Substitutions in an antibody Fv modelled against a bacterial ABM domain-containing protein

The target was a bacterial ABM domain-containing protein: MCRKERAVVIIRIFQVTIHSEYREDFERDFRTISVDTVQNHKGLISCHIAGPTQWNPDDYIMVTYWEDEDSLAAFAGENWNQAVIPPEMERYPRYFSVAHYKNDESNQQLP

The starting Fv, with its heavy (H:) and light (L:) chains each numbered sequentially, was: VH: EVQLQQSGAELVRAGSSVKMSCKASGYTFTKYDMNWVKQRPGQGLEWIGYILPDIGAAKYNEKFKGKTTLTVDKSSSTAYMQLRSLTSEDSAVYFCARILNISNPTGFAYWGQGTTLTVSS VL: DISMTQGTSSLSARLGDRVTISCRASQDIRNLLNWYQQKPDGTVSLLIYYASNLASGVPSRFSGSGSGTDYSLTISTLEQEDIATYFCQQGRNVPDTFGGGTKLEIK

A model of the two together, with the target as the first chain:
């Protein structure tokens, strides 16, 4: 009987609160530069961005799904609990954070 | 090394205006907002606002909108604050301040030495 | 505006005491809470950012804790150089706001 080690999908949530004076420039760059920063990395399953509602007018998120911790670390570094902000976008944030979660095995995956 | 060097103390008459400066060095001036903070004698700290040096846009605490104007000169890496219609309530120490770094854009880690403004009647 | 309340304006303690300074926000600030030290000469320094992160060069006897609306700064073993006024500050919402300060004295 052969037992195989199973990879755990990691969900990474990046949240940013921007200087509203940059909103137009930020939204353009978030859709292009930020998405491009992750898009070609091996082990990325999906990338989803979202903007604010009336309750959080300057807040944006990027949610990424990664095949395993190693794939995420190849993107974000060995200490992958840190943000990866493109140099072109460093002036936009007033605040940002990242959080990481193991995907629950009961979920039906949306690749 | 990051340094914020502020202009010298000012003694001015009520009703006039004053403009003070904060010269930044040791970092790329246009990458960080420049914040201004007021401290009246024996009192706490009040955030006045910030300016975004790359585009010259400012955001103000509502309390200070008619009182203050923030500007920058990118070529000299210098931020300015102008106070108008001075009263005794404007007598205070004024600081410029910058956030810690791009990776941790919270908390004012770098402070100027302060500019003391005294408004006489 | 988010108001910041520090529970005491003045606090006396002996050298070597454990000292805790409280700060309450009028609404949830999601750990966007900073602590500053102002020495008697007027010099302001960042101590703690994001509620619990120690700023570079700050002695390990300083720590921050809390979440939501309630936050604390702790000095585990009070030293003479810690005589100062301590301010909390929220960075969650514009305008940034500071607590009224707590002046720490040696008795």
């Amino acid at each position: 009987m052969c037992r195989k080690e199973r990879a755990v999908v990691i969900i990474r949530i990046f949240q940013v609160t921007i200087h509203s004076e940059y909103r137009e420039d930020f939204e353009r760059d978030f859709r292009t530069i930020s998405v491009d920063t992750v898009q070609n990395h091996k082990g990325l399953i999906s990338c989803h961005i979202a903007g604010p509602t009336q309750w959080n007018p300057d807040d944006y998120i990027m949610v990424t799904y990664w095949e395993d911790e190693d794939s995420l670390a190849a993107f974000a570094g060995e200490n992958w609990n840190q943000a990866v902000i493109p140099p072109e976008m460093e002036r936009y944030p007033r605040y940002f954070s990242v959080a990481h979660y193991k995907n629950d095995e009961s979920n039906q995956q949306l690749p | 090394e990051v340094q914020l060097q502020q202009s010298g103390a000012e003694l001015v008459r009520a009703g006039s205006s004053v403009k003070m400066s904060c010269k930044a060095s040791g970092y790329t001036f246009t990458k960080y907002d420049m914040n201004w903070v007021k401290q009246r004698p024996g009192q706490g700290l009040e955030w006045i606002g910030y300016i975004l040096p790359d585009i010259g846009a400012a955001k103000y605490n509502e309390k200070f909108k008619g009182k203050t104007t923030l500007t920058v000169d990118k070529s000299s890496s210098t931020a300015y604050m102008q106070l108008r219609s001075l009263t005794s309530e404007d007598s205070a120490v004024y600081f410029c301040a910058r956030i810690l770094n791009i990776s941790n854009p919270t908390g004012f880690a770098y402070w100027g030495q302060g500019t003391t403004l005294t408004v006489s009647s | 505006d988010i108001s910041m309340t520090q529970g005491t304006s003045s606090l006396s303690a002996r050298l070597g005491d454990r000292v805790t300074i409280s700060c309450r926000a009028s609404q949830d600030i999601r750990n966007l809470l900073n602590w500053y030290q102002q020495k008697p000469d007027g010099t302001v320094s960042l101590l703690i950012y994001y509620a619990s992160n120690l700023a570079s060069g700050v002695p390990s006897r300083f720590s921050g804790s809390g979440s939501g609306t309630d936050y604390s700064l702790t000095i585990s073993t009070l030293e003479q150089e810690d005589i100062a006024t301590y301010f909390c500050q929220q960075g969650r919402n514009v305008p940034d706001t500071f607590g009224g300060g707590t002046k720490l004295e040696i008795k």

All structures and binding changes were computed predictions, not measurements.

1. The first variant was H:D54F/H:P105V. H:Asp54 had packed against and hydrogen-bonded to target Tyr22 and formed a salt bridge with target Arg91, while H:Pro105 lay against target Arg94 and Phe96. Carrying both substitutions, the binder was predicted to bind less well than its parent, the starting Fv. No reliable bound arrangement emerged. Loss of either the charge pair or the rigidity of proline may have been responsible.

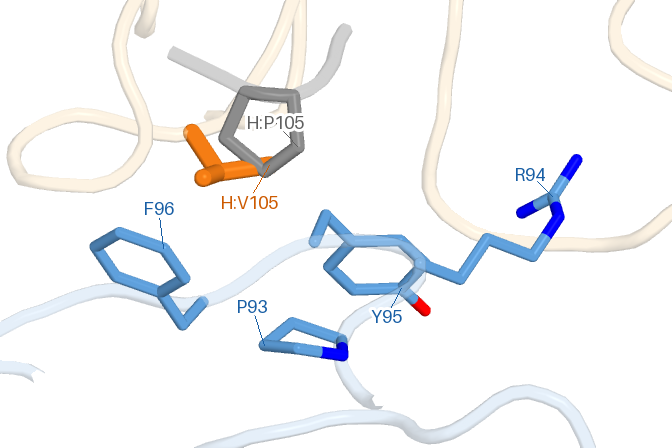
H:P105V is shown with target Pro93, Arg94, Tyr95 and Phe96, with the old side chain gray, the new one orange and target residues blue. The close-ups each come from a single predicted structure, whose polar contacts are dashed; the text goes by what most predictions agree on, which may be fewer bonds.

2. H:D33A shortened a CDR-H1 aspartate that had rested against target His19. With this substitution, the computed verdict was a large improvement, and the variant became the parent. H:Ala33 only grazed His19, while H:Tyr50 gained packing against target Glu21. Removing a carboxylate may have lowered the cost of shedding water, or eased the approach of the acidic Glu21.

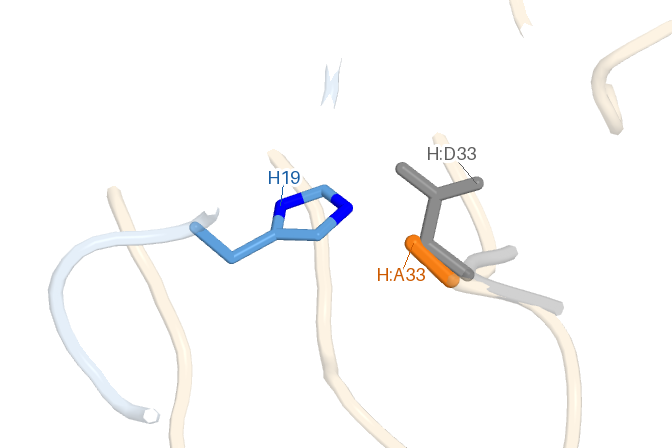
H:D33A is shown with target His19.

3. H:Y50L/L:R92K altered both chains. H:Tyr50 had packed against and hydrogen-bonded to target His19 and Glu21; L:Arg92 did the same with target Tyr95 and formed a salt bridge with target Asp59. The prediction flagged this variant as probably much looser than the parent. H:Leu50 scarcely reached His19, and L:Lys92 made only a backbone hydrogen bond to target Arg94. Preserving hydrophobicity and charge apparently did not replace the original polar geometry.

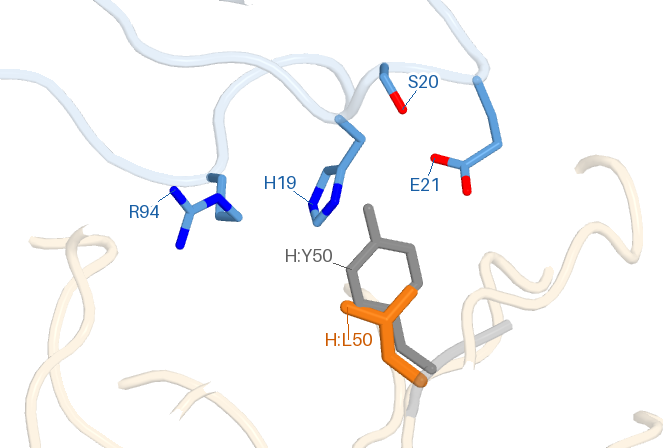
H:Y50L is shown with target His19, Ser20, Glu21 and Arg94.

4. H:I55E/H:P105N replaced H:Ile55, which had leaned on target Glu21 and Tyr22, and H:Pro105, which covered target Arg94, Tyr95 and Phe96. On this prediction, the pair would make binding far weaker. The Fv could not be placed with confidence. A glutamate beside Glu21 may have been repelled, and both substitutions gave up nonpolar surface.

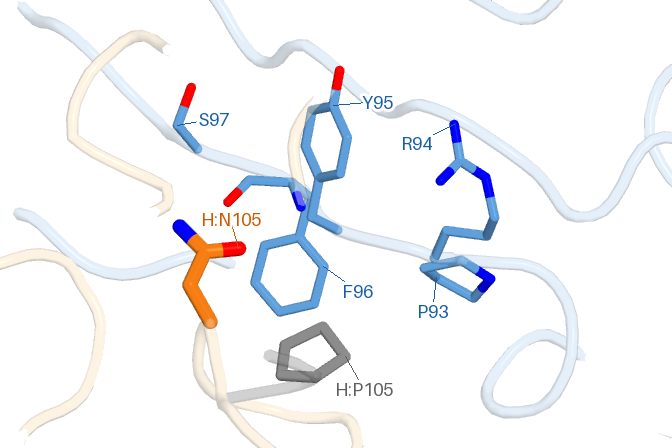
H:P105N, overlaid on the parent's pose, is shown with target Pro93, Arg94, Tyr95, Phe96 and Ser97.

5. L:L32H/L:V94F put rings where L:Leu32 had met target Tyr95 and L:Val94 had met target Arg94. Once they were introduced, binding was expected to weaken greatly. The model settled on no dependable complex, so poor accommodation of the rigid rings at these aliphatic sites remained only a possibility.

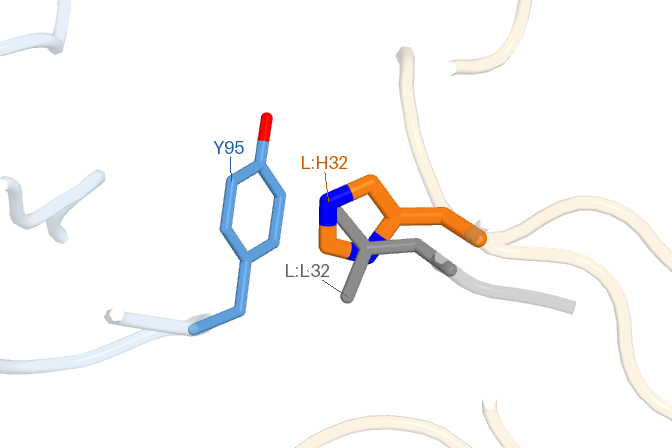
L:L32H is shown with target Tyr95.

6. H:I55V/L:V94L trimmed the side chain lying against target Glu21 and Tyr22 and lengthened the one against target Arg94. Assessed computationally, the binder fell far short of the parent. Its placement was uncertain. Since both substitutions preserved aliphatic character, at least one site probably depended on a close fit of shape.

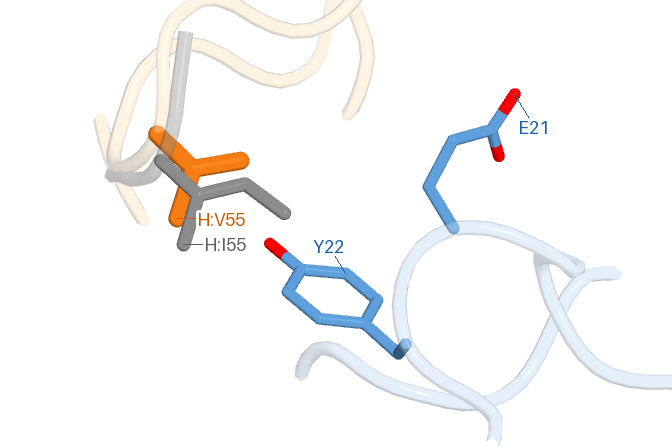
H:I55V is shown with target Glu21 and Tyr22.

7. H:S103Q extended a CDR-H3 serine that had only brushed target Phe96. Carrying it, the binder was essentially unchanged in predicted binding, and the parent was retained. H:Gln103 made glancing contact with target Ala83 and Phe96, suggesting a peripheral position where extra reach added little.

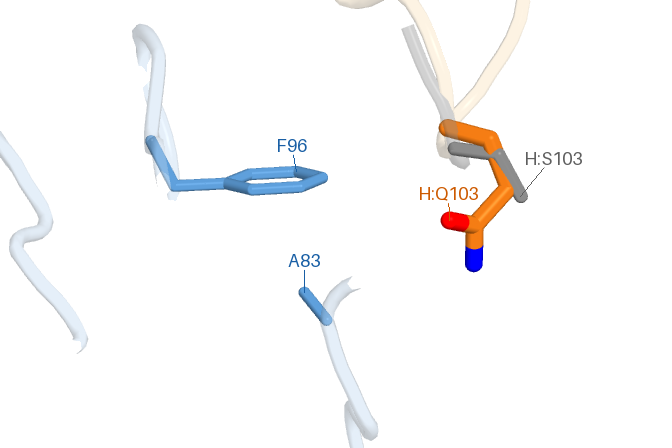
H:S103Q is shown with target Ala83 and Phe96.

8. L:L32F/L:N93Q enlarged L:Leu32, which had rested on target Tyr95, and L:Asn93, which had lightly touched target Arg94. With these substitutions, the computed verdict was severe impairment. No trustworthy contacts could be assigned. Phenylalanine might have crowded Tyr95 instead of stacking with it, although the effect of the glutamine could not be separated.

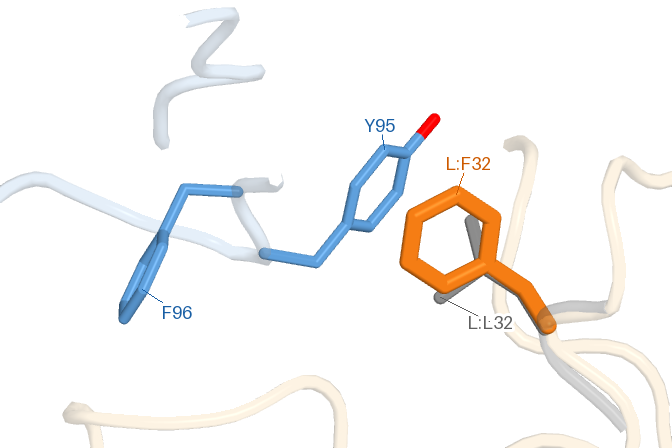
L:L32F is shown with target Tyr95 and Phe96.

9. H:Y50F removed only the hydroxyl from the CDR-H2 tyrosine that had packed against and hydrogen-bonded to target His19 and Glu21. The prediction flagged it as probably far looser than the parent. The binding mode became uncertain even though the ring remained. This isolated change strongly suggested that the hydroxyl's hydrogen bonds helped anchor the interface.

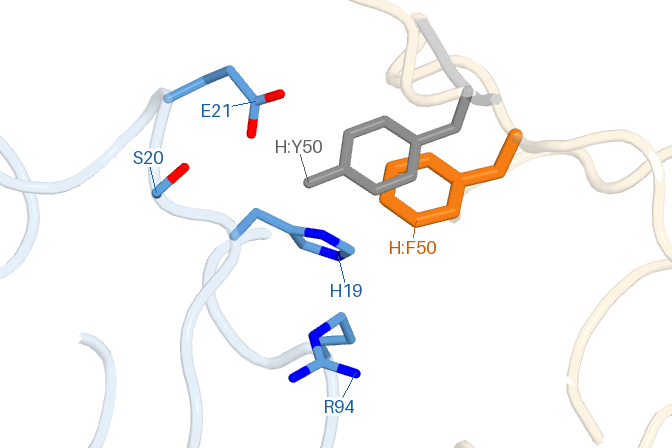
H:Y50F is shown with target His19, Ser20, Glu21 and Arg94.

10. H:K31H/H:S103E replaced H:Lys31, the salt-bridge partner of target Glu90, and H:Ser103, at the fringe of target Phe96. On this prediction, the pair would make binding weaker. H:His31 lost the bridge and merely skimmed target Arg91, while H:Glu103 stayed in marginal contact with Phe96. Both substitutions made the binder's charge more negative, which may have been unfavorable near Glu90.

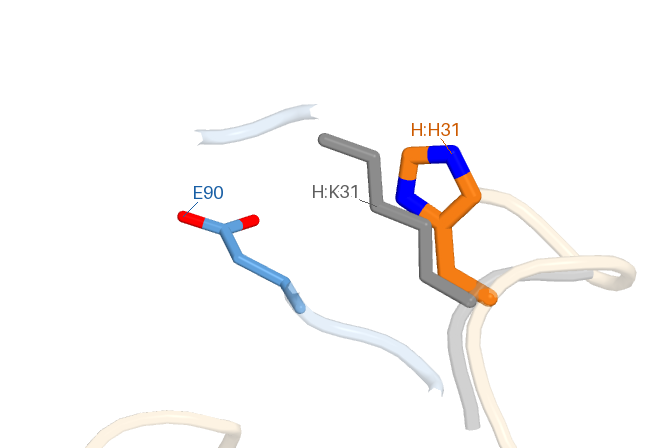
H:K31H is shown with target Glu90.

11. H:Y50K exchanged the tyrosine engaging target His19 and Glu21 for a flexible cation. With lysine introduced, binding was expected to weaken sharply. No well-defined complex resulted. Although lysine could in principle pair with Glu21, it probably could not stand in for a hydroxyl held in place by a flat, rigid ring.

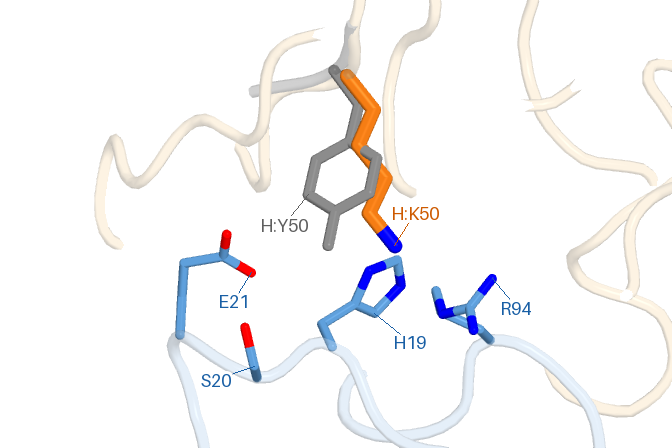
H:Y50K, overlaid on the parent's pose, is shown with target His19, Ser20, Glu21 and Arg94.

12. H:G56D/H:I102L changed a CDR-H2 glycine with no persistent target contact and a CDR-H3 isoleucine that had lain against target Glu90. Assessed computationally, the binder outperformed the parent, and both substitutions were carried forward. H:Asp56 likewise had no lasting contact, and H:Leu102 still met Glu90, so the contacts did not explain the gain. A less flexible CDR-H2 or a better fit of leucine was conceivable.

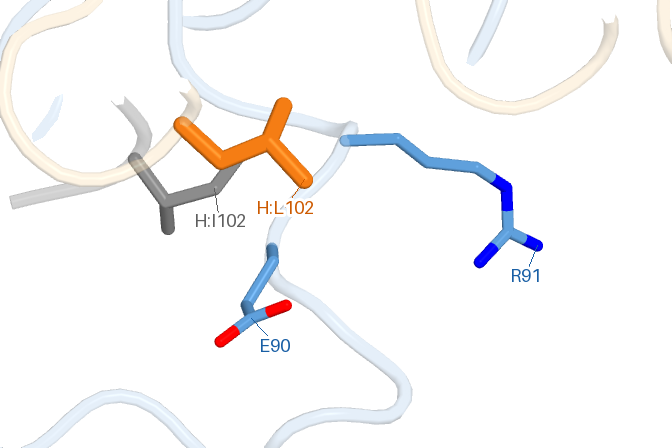
H:I102L is shown with target Glu90 and Arg91.

13. H:L102N/L:R92N replaced the leucine against target Glu90 and an arginine that, in this parent, made only a backbone hydrogen bond to target Arg94. Carrying the two amides, the binder was impaired in predicted binding. H:Asn102 packed against target Glu90 and Arg91, but L:Asn92 had no consistent partner. H:Leu52, H:Pro105 and L:Val94 lost their packing with target His19, Phe96 and Arg94, respectively, suggesting a wider loosening.

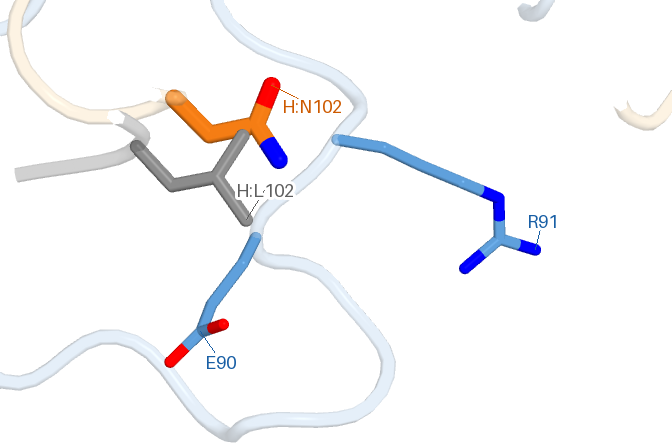
H:L102N is shown with target Glu90 and Arg91.

14. L:R30N/L:L32V altered CDR-L1, where L:Arg30 had made no stable target contact and L:Leu32 had rested on target Tyr95. With this pair, the computed verdict was improvement, and the variant became the parent. Both L:Asn30 and L:Val32 lay against Tyr95, and L:Arg92 gained a hydrogen bond to target Thr17. The smaller side chains may together have let the light chain settle around the tyrosine ring.

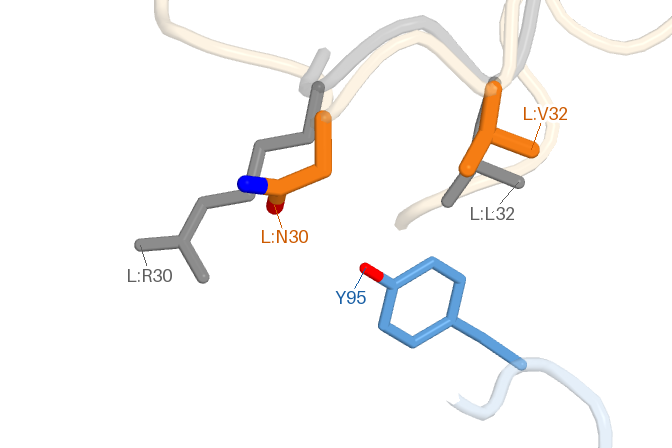
L:R30N/L:L32V is shown with target Tyr95.

15. L:V32N/L:R92E changed two residues that had packed against target Tyr95. L:Arg92 had also formed a salt bridge with target Asp59, a hydrogen bond to target Thr17 and a backbone hydrogen bond to target Arg94. Once the pair was introduced, binding was expected to weaken greatly. L:Asn32 disengaged, and L:Glu92 kept only the backbone bond. Charge reversal near Asp59 and lost packing around Tyr95 were both plausible causes.

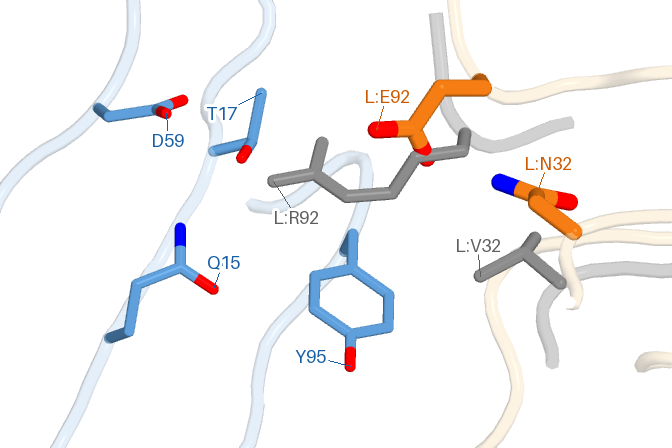
L:V32N/L:R92E is shown with target Gln15, Thr17, Asp59 and Tyr95.

16. H:K59R/L:R92L replaced the same arginine along with H:Lys59, which had hydrogen-bonded to target Ser20 and formed a packed salt bridge with target Glu21. On this prediction, the pair would make binding weaker. H:Arg59 preserved those interactions and added a bridge to target Asp58, but approached the positive target Arg94. L:Leu92 retained the backbone bond and packing against target Tyr95 but lost target Thr17 and Asp59. That loss or the new repulsion probably outweighed the added bridge.

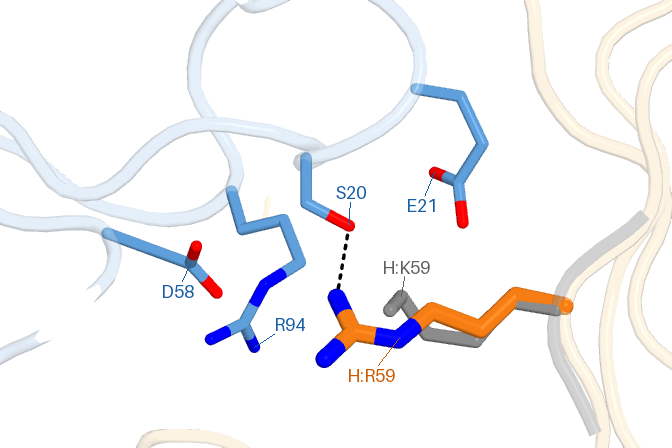
H:K59R is shown with target Ser20, Glu21, Asp58 and Arg94.

17. L:N30L/L:D96Y replaced the asparagine against target Tyr95 and a CDR-L3 aspartate without a regular target partner. The prediction flagged the variant as probably much looser than the parent. L:Leu30 only grazed Tyr95, and L:Tyr96 hardly reached target Arg94. These modest contact changes did not account for so large a decline; the bulky tyrosine may have disturbed neighboring loops.

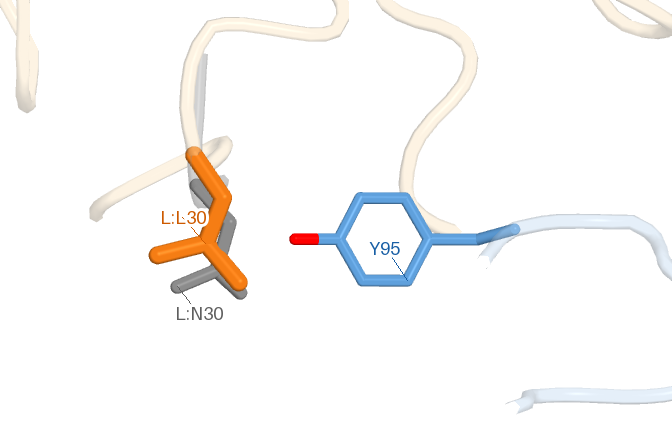
L:N30L is shown with target Tyr95.

18. L:R92Y/L:V94W placed aromatics where L:Arg92 had engaged target Thr17, Asp59, Arg94 and Tyr95, and L:Val94 had met Arg94. Assessed computationally, the binder greatly underperformed the parent. L:Tyr92 kept only the backbone bond to Arg94. L:Trp94 packed against target His19 and Arg94, while H:Leu52 lost its packing with His19. New hydrogen bonds, from L:Asn30 to Tyr95 and a backbone bond from L:Asn93 to Arg94, apparently did not compensate.

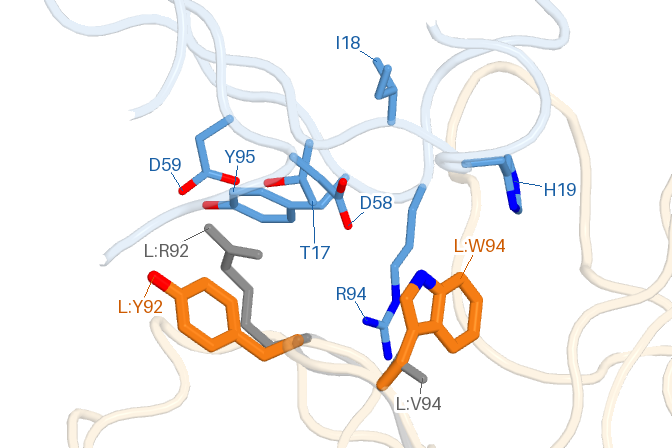
L:R92Y/L:V94W is shown with target Thr17, Ile18, His19, Asp58, Asp59, Arg94 and Tyr95.

The best design was variant 14, which carried H:D33A/H:G56D/H:I102L/L:R30N/L:L32V. Its interface was modelled with confidence, and it was predicted to bind far better than the starting Fv.

Its sequence was: VH: EVQLQQSGAELVRAGSSVKMSCKASGYTFTKYAMNWVKQRPGQGLEWIGYILPDIDAAKYNEKFKGKTTLTVDKSSSTAYMQLRSLTSEDSAVYFCARILNLSNPTGFAYWGQGTTLTVSS VL: DISMTQGTSSLSARLGDRVTISCRASQDINNVLNWYQQKPDGTVSLLIYYASNLASGVPSRFSGSGSGTDYSLTISTLEQEDIATYFCQQGRNVPDTFGGGTKLEIK

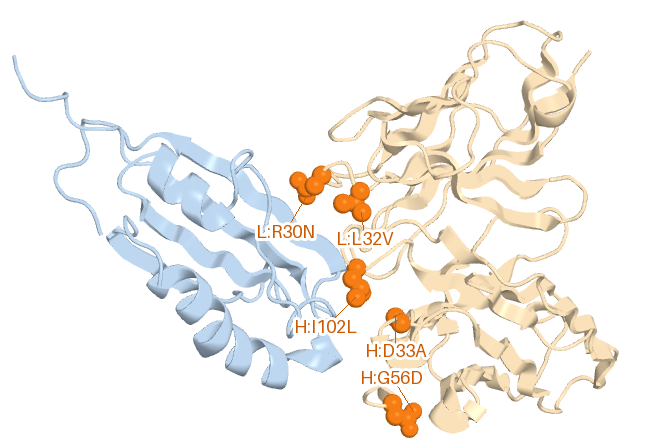
The final complex is shown with the target pale blue, the binder pale orange and the side chains that differ from the start as orange spheres.

On the heavy chain, the predictions favored a CDR-H2 fitted closely to target His19 and the helical Ser20, Glu21 and Tyr22. The clearest requirement was H:Tyr50 with its hydroxyl, since phenylalanine and lysine were each very costly alone. H:Leu52, H:Ile55 and H:Ala57 supplied nonpolar packing, while H:Lys59 and H:Asp54 complemented the charges of target Glu21 and Arg91. Beside His19, the small, neutral H:Ala33 was much preferred to aspartate, the only gain traced to a single substitution. In CDR-H3, the favored design set H:Leu102 against target Glu90 and H:Pro105 against target Arg94 and Phe96.

On the light chain, the predictions favored compact side chains along the target strand bearing Arg94 and Tyr95: L:Asn30 and the aliphatic L:Val32 at the tyrosine, and L:Val94 at the arginine. L:Arg92 linked that strand to target Thr17 and Asp59, as none of its replacements did. Lower-ranked variants included all those that replaced L:Arg92, enlarged L:Val94, put a ring or amide at light-chain position 32, or altered H:Ile55 or H:Pro105. These changes appeared best avoided, although each was tested only alongside another substitution. Added contacts did not improve predicted binding when established polar interactions were lost in the same variant.